Engineer: The target is a DUF6875 domain-containing protein from Kribbella.

Target sequence: MLTYAGVDSLGLHLYSGSDLPAEHSPERETVETILQWASGYLTNPHEDLGRNGPVCPFVSASLRKDLFRVAVHPGTPDPDQVAEMVLRYKDWFGTLEPTEGAGAQFKTVLIAFPDLDDDAVGEVIDGVQLRLKPYFVADGLMLGQFHQLPPEAGGLWNPDFRPLHAPVALLAIRHMVRSDLPFLIDEPAFVTQYERIFGTS

Starting nanobody, numbered sequentially: QVQLQESGGGLVQAGGSLRLSCAASGSVSDTDWMGWYRQAPGKQREFVAISNGAIAKYAGSVKGRFTISRDNAKNTVYLQMNSLEPEDTAVYYCNVLNPNDEYWGQGTQVTVSA

Here is the predicted structure of the unmutated complex.
């Protein structure tokens, strides 16, 4: 496992549909799997979704604009190592263009952990997401999780559907949008930050 | 562009019930949320309830007493208010929320007398 704080900080790379890993690199299969999953699942309707339209309404534009970016971290990092890494990507995300304006809502960074097994995804992926969400919300960002034992959180339109299923364990960074309020409403501190960002002046 | 019109407000005795309606003109997507906020005199506007037609979320002060429902085919949201208390007295505003914008109605007065 490469660590964020260690020797491998200089080796970080964000891949995309227009900037794929080299054909024989170990990262190539993971990135292609994620891009195929995004275009085959996230951009399409689903019969169990409980509403019309795609599973994620933003991903089609994100892919088309080449703003759907993937980092790959092999090995089995522990929760503290993942948290430090995610915070570094949070800072990097803030510097990636576009930094402002309507197009920024389509910018996303997915941090992939292809070697985490089913025993680890709860502690590592779900645990880190829960731990770091307040830091993301404070900066007008959202942190999401996906994995193969899909997170227990039900879909907003069908509580029996688990929309956060992915073939690779992922943590995803994006800008908060106005329609994120339902994800924030149960935590007064998150609502306060939401209102600071989107409320009337 | 979405325009919202609330109805169903009025005067009611404590312990009573009232049902608010809000109709949207224009296009409201299935990914949009419709909801209710309220503002008492001298207080900040506060969240009451929000729904996408499948699930609902409520402020703690109204949970168990108020029920939001939504008819996506009619672009209409409802608020059933039971066991009303004088503290529920406020102007109630309908709201539509999408990724980039909020739309607000003009509000309907609810007055709960002791």
């Amino acid at each position: 496992m490469l660590t964020y704080a260690g020797v491998d900080s200089l080796g970080l790379h964000l891949y995309s549909g227009s900037d794929l890993p080299a054909e024989h690199s170990p990262e190539r299969e993971t990135v292609e799997t994620i891009l195929q999953w995004a275009s085959g699942y996230l951009t399409n309707p689903h019969e169990d979704l409980g509403r019309n339209g795609p599973v994620c309404p933003f991903v089609s534009a994100s892919l088309r604009k080449d703003l759907f970016r993937v980092a790959v971290h092999p090995g089995t990092p522990d929760p503290d190592q993942v948290a430090e890494m995610v915070l570094r990507y949070k800072d990097w995300f803030g510097t990636l263009e576009p930094t402002e304006g309507a197009g920024a809502q389509f910018k996303t960074v997915l941090i992939a952990f292809p070697d985490l097994d089913d025993d680890a995804v709860g502690e590592v992926i779900d645990g880190v997401q829960l731990r770091l969400k307040p830091y993301f919300v404070a900066d007008g960002l959202m942190l999401g999780q996906f994995h193969q034992l899909p997170p227990e959180a039900g879909g907003l339109w069908n509580p029996d559907f688990r929309p956060l299923h992915a073939p690779v364990a992922l943590l995803a960074i994006r800008h908060m949008v106005r329609s994120d309020l339902p994800f924030l409403i149960d935590e007064p501190a998150f609502v306060t930050q939401y209102e600071r960002i989107f409320g009337t002046s | 562009q979405v325009q919202l019109q609330e109805s169903g407000g009025g005067l009611v005795q404590a312990g009573g019930s009232l049902r608010l309606s809000c109709a949207a003109s224009g296009s409201v997507s299935d990914t949009d949320w419709m909801g209710w906020y309220r503002q008492a005199p001298g207080k900040q506007r506060e969240f009451v309830a929000i729904s996408n037609g499948a699930i609902a979320k409520y402020a703690g002060s109204v949970k168990g007493r108020f029920t939001i429902s939504r008819d996506n085919a009619k672009n209409t949201v409802y608020l059933q208010m039971n066991s009303l208390e004088p503290e529920d007295t406020a102007v109630y505003y309908c709201n539509v929320l999408n990724p980039n914008d909020e739309y607000w109605g003009q509000g309907t007065q609810v007055t709960v007398s002791a």

Analyst: Every structure and binding outcome here is a prediction from a modelled interface, not a measurement.

Engineer: What comes of mutating binder asparagine 52 to valine and proline 99 to tyrosine?

Analyst: The modelled interface deteriorates sharply, with no reliable pose. In the parent, binder Asn52 hydrogen-bonds to target Leu156, and Pro99 rests against target Phe58 and Val177. Losing that bond or adding bulk could be responsible.

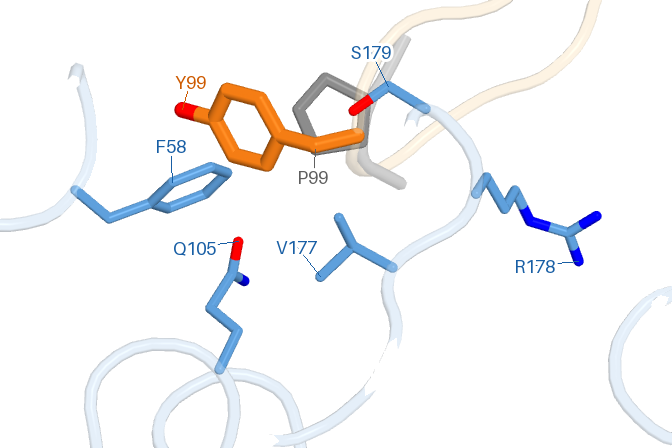
Proline 99 to tyrosine overlaid on the parent's pose near target Phe58 and Val177, with the old side chain gray, the new orange and target residues blue. Dashes in these pictures mark polar contacts in a single prediction; the text counts only contacts that most of the models share.

Engineer: And aspartate 30 to leucine with proline 99 to glutamine?

Analyst: This variant is expected to enhance affinity and becomes the parent. Gln99 keeps proline's contacts and adds a hydrogen bond to target Gln105. Leu30 lies against target Asn52, giving up aspartate's hydrogen bonds. The pose shifts too, so neither mutation earns sole credit.

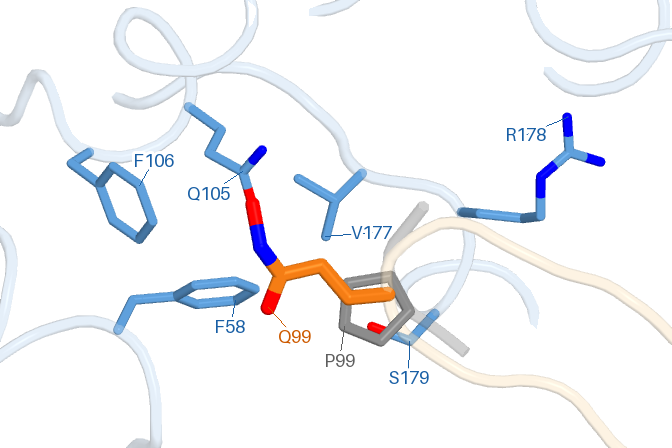
Proline 99 to glutamine beside target Phe58, Gln105 and Arg178.

Engineer: What about asparagine 52 to glycine, tyrosine 58 to isoleucine and glutamate 102 to serine?

Analyst: They are expected to hurt badly, and no convincing pose emerges. Serine cannot keep Glu102's salt bridge to target Arg178. The other two positions only graze the target, though they might support the CDR2 loop's shape.

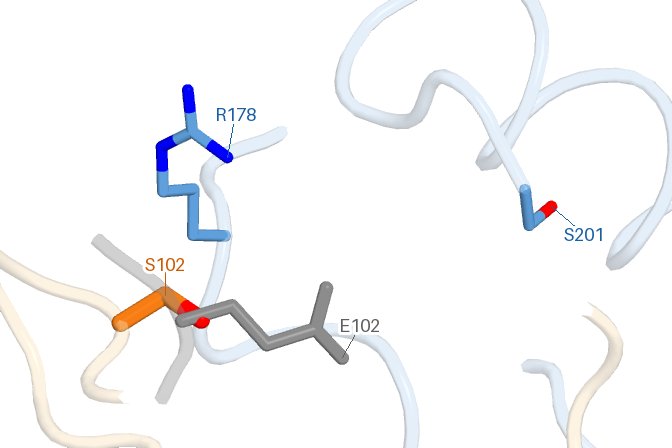
Glutamate 102 to serine near target Arg178 and Ser201.

Engineer: How do leucine 30 to glycine and leucine 97 to glutamate fare?

Analyst: The modelled interaction gets much weaker, without a dependable pose. The parent's Leu97 nestles against target Arg178, Ser179 and Leu181, where burying a charge may be costly. Glycine could also loosen CDR1.

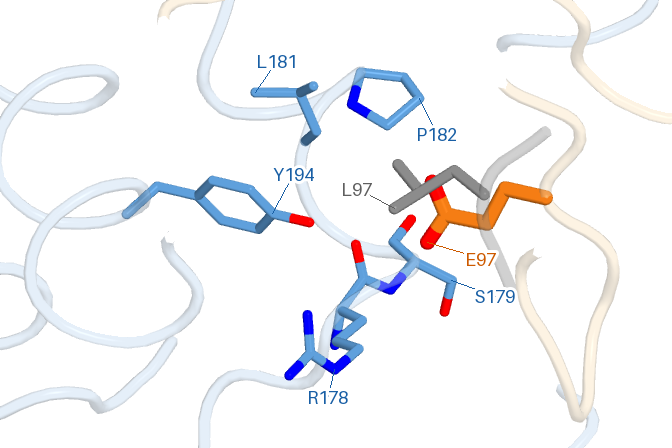
Leucine 97 to glutamate among target Arg178, Ser179 and Leu181.

Engineer: And threonine 31 to histidine with leucine 97 to serine?

Analyst: Predicted affinity falls steeply, and the binder's placement is uncertain. Thr31 only brushes target Arg51 in the parent, so losing Leu97's nonpolar bulk is a plausible cause, though not an isolated one.

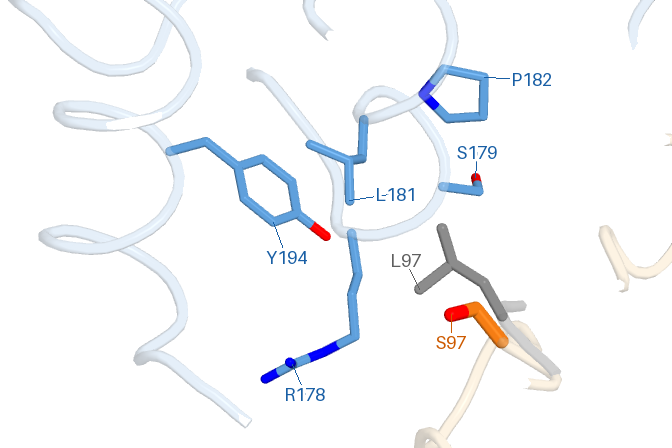
Leucine 97 to serine overlaid on the parent's pose near target Arg178 and Leu181.

Engineer: What follows from isoleucine 55 to leucine, leucine 97 to glutamate and aspartate 101 to asparagine?

Analyst: The modelled interface deteriorates greatly, again with no trustworthy pose. The parent's Ile55 and Asp101 hardly reach the target, so suspicion returns to replacing Leu97.

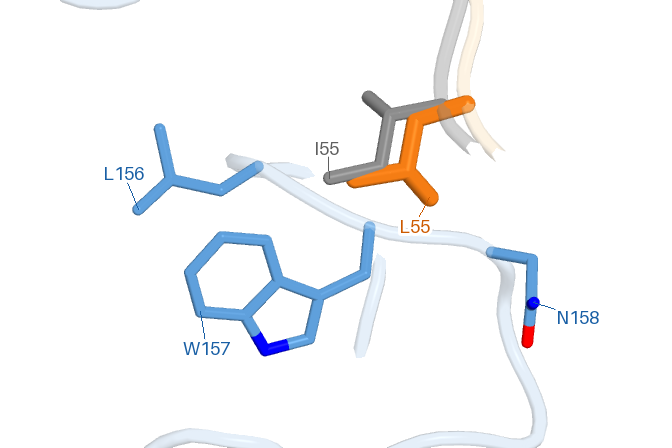
Isoleucine 55 to leucine overlaid on the parent's pose beside target Leu156 and Trp157.

Engineer: What about isoleucine 55 to leucine, glutamine 99 to proline and glutamate 102 to serine?

Analyst: The modelled interaction gets much stronger, making this the parent. Leu55 fits against target Gly155, Leu156 and Phe183, while binder Ala54 and Ala56 gain backbone hydrogen bonds to target Trp157 and Gly155. Leucine's different branching may let CDR2 settle closer. Pro99 keeps the backbone bond to target Arg178. Gln99's side-chain bond and Glu102's salt bridge disappear, so neither seems essential.

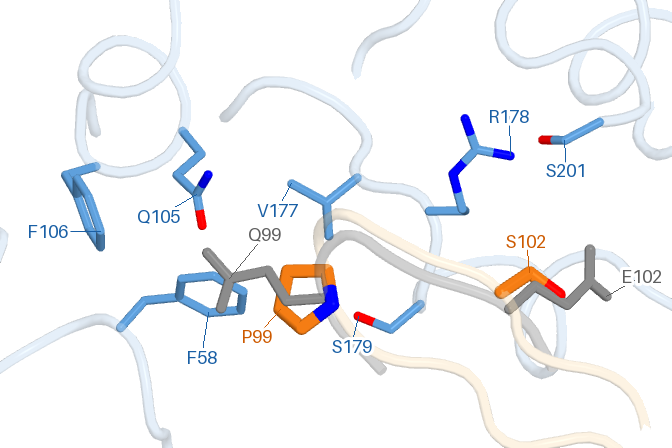
Glutamine 99 to proline and glutamate 102 to serine near target Phe58, Gln105 and Arg178.

Engineer: And leucine 97 to isoleucine, proline 99 to asparagine and serine 102 to glutamine?

Analyst: That is expected to reduce affinity. Ile97 lacks leucine's contact with target Pro182, and Asn99 bonds to target Ser179 instead of Arg178, which Gln102 now touches. The pose shifts, and binder Ala54 leaves target Leu49 and Arg51, suggesting that CDR3 mutations can unseat CDR2.

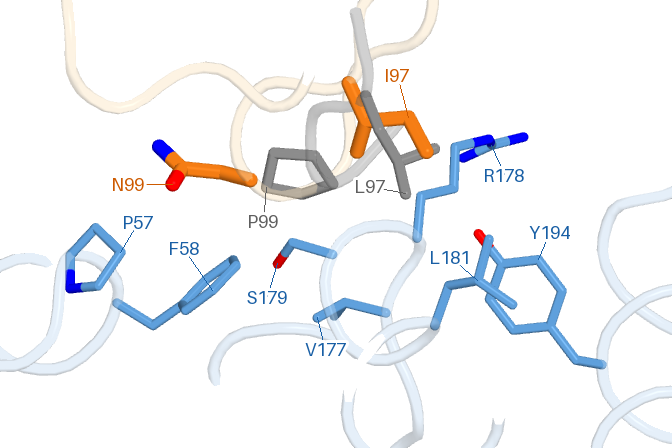
Proline 99 to asparagine and leucine 97 to isoleucine near target Phe58, Arg178 and Ser179.

Engineer: How about glycine 53 to leucine, leucine 55 to tyrosine and aspartate 101 to tryptophan?

Analyst: Together they are expected to hurt greatly. Leu53 reaches target Trp157 and Phe161, Tyr55 moves toward target Pro163, and Trp101 stays peripheral. Binder Ala54 again loses its packing, perhaps because bulk at position 53 displaces the loop.

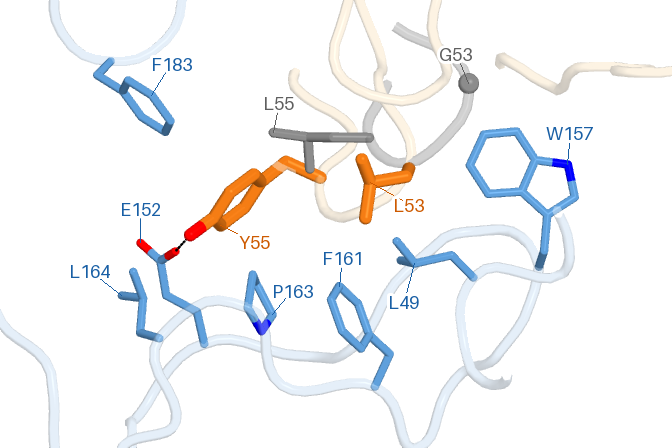
Leucine 55 to tyrosine and glycine 53 to leucine among target Trp157, Phe161 and Phe183.

Engineer: What do glycine 53 to arginine, asparagine 100 to phenylalanine and serine 102 to asparagine do?

Analyst: Predicted binding weakens severely. In a shifted pose, Arg53 bonds to target Gly50 and Asn102 meets target Arg178. Phe100 trades hydrogen bonds with target Gln105 and Arg178 for packing against target Pro57, Phe58 and Phe106. The new contacts apparently cannot compensate.

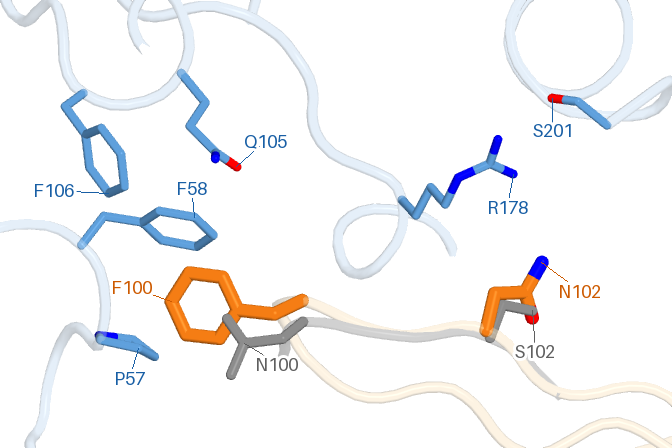
Asparagine 100 to phenylalanine and serine 102 to asparagine near target Phe58, Gln105 and Arg178, with the parent overlaid on the new pose.

Engineer: And alanine 54 to aspartate, leucine 55 to glutamine and proline 99 to leucine?

Analyst: The modelled interface deteriorates drastically, leaving no credible pose. Polar side chains probably suit target Leu49, Leu156 and Phe183 less well than the parent's Ala54 and Leu55 do. Removing proline may also relax CDR3.

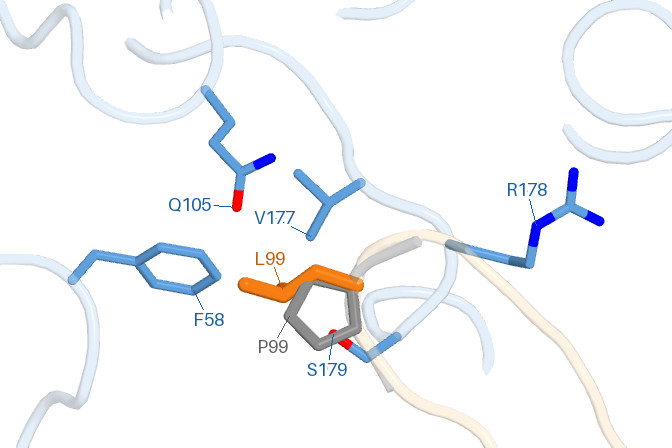
Proline 99 to leucine overlaid on the parent's pose beside target Phe58 and Val177.

Engineer: What about lysine 57 to isoleucine with asparagine 98 to glutamine?

Analyst: This pair is expected to reduce affinity substantially. Ile57 touches target Ile185 but forfeits the salt bridge to target Asp186, and Gln98 loses the backbone bond to target Ser179. Binder Ala54's bond to target Trp157 also goes, so both loops seem less well anchored.

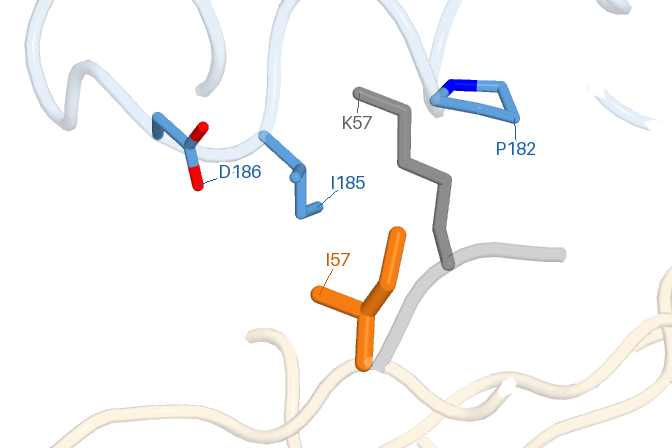
Lysine 57 to isoleucine near target Pro182, Ile185 and Asp186.

Engineer: How do leucine 30 to aspartate, leucine 55 to tyrosine and asparagine 98 to threonine fare?

Analyst: The modelled interface improves, and this variant becomes the parent. Asp30 still touches target Asn52, Thr98 keeps the backbone bond to target Ser179, and binder Trp33 gains a bond to that serine's backbone. Tyr55 retains only target Leu156 among leucine's partners, so the contacts explain the gain only partly.

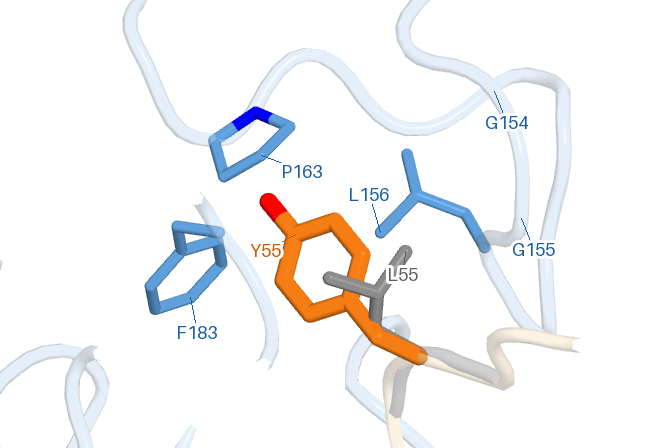
Leucine 55 to tyrosine beside target Gly155, Leu156 and Phe183.

Engineer: And aspartate 30 to glutamate, glycine 53 to asparagine and alanine 54 to glutamine?

Analyst: The modelled interaction gets weaker. Glu30 keeps aspartate's contact, Asn53 bonds to the backbone of target Asn52 and Pro54, and Gln54 to that of target Val55. However, binder positions 31 and 54 lose their packing against target Arg51, which may outweigh the added bonds.

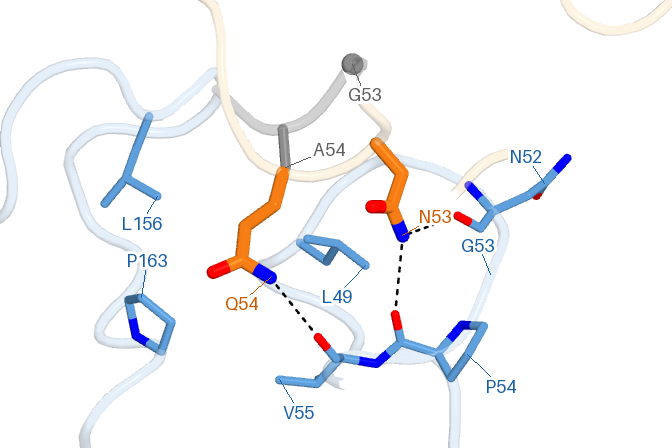
Alanine 54 to glutamine and glycine 53 to asparagine near target Leu49, Asn52 and Val55.

Engineer: What comes of threonine 31 to phenylalanine, tyrosine 55 to isoleucine and threonine 98 to asparagine?

Analyst: They are expected to hurt considerably. Phe31 and Ile55 keep their predecessors' partners, but the pose shifts, and binder Asn98 and Trp33 lack the bonds to target Ser179. Asn98 makes that bond in an earlier parent, so its context probably matters.

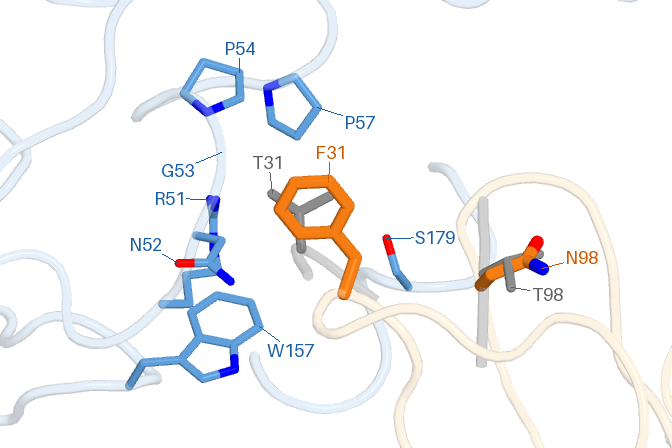
Threonine 31 to phenylalanine and threonine 98 to asparagine near target Arg51, Pro57 and Ser179.

Engineer: Which design comes out best overall?

Analyst: The current parent, with far stronger predicted binding than the start. Its net mutations are isoleucine 55 to tyrosine, asparagine 98 to threonine and glutamate 102 to serine.

Final sequence: QVQLQESGGGLVQAGGSLRLSCAASGSVSDTDWMGWYRQAPGKQREFVAISNGAYAKYAGSVKGRFTISRDNAKNTVYLQMNSLEPEDTAVYYCNVLTPNDSYWGQGTQVTVSA

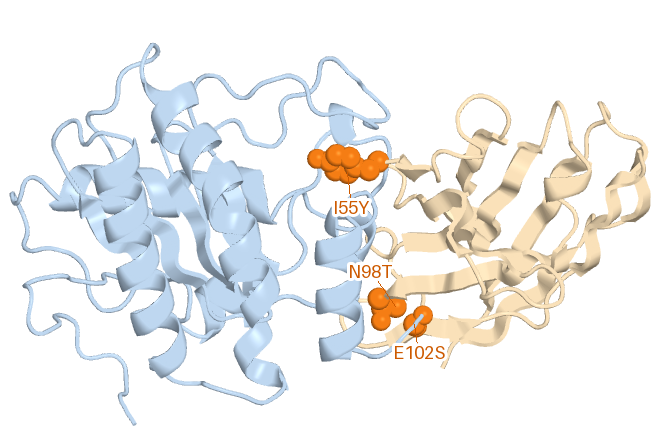
The final complex, with the target pale blue, the binder pale orange and side chains differing from the start as orange spheres.

Engineer: What does this target want from a binder?

Analyst: The predictions favor backbone hydrogen bonds from two loops, supported by nonpolar packing. In CDR3, that means Leu97 against target Arg178 and Pro182, threonine or asparagine at 98 pairing with target Ser179, compact Pro99 against target Phe58, and polar Asn100 bonding to target Gln105.

In CDR2, they favor small Gly53 and Ala54, leucine or tyrosine at 55 against target Leu156, and backbone bonds to target Gly155 and Trp157. Binder Lys57 and aromatic Trp33 cover target Pro182.

They disfavor polar replacements for Leu97, larger residues at binder positions 53 and 54, and bulky hydrophobic ones at 99 and 100. Because every variant combines mutations, these preferences remain inferences.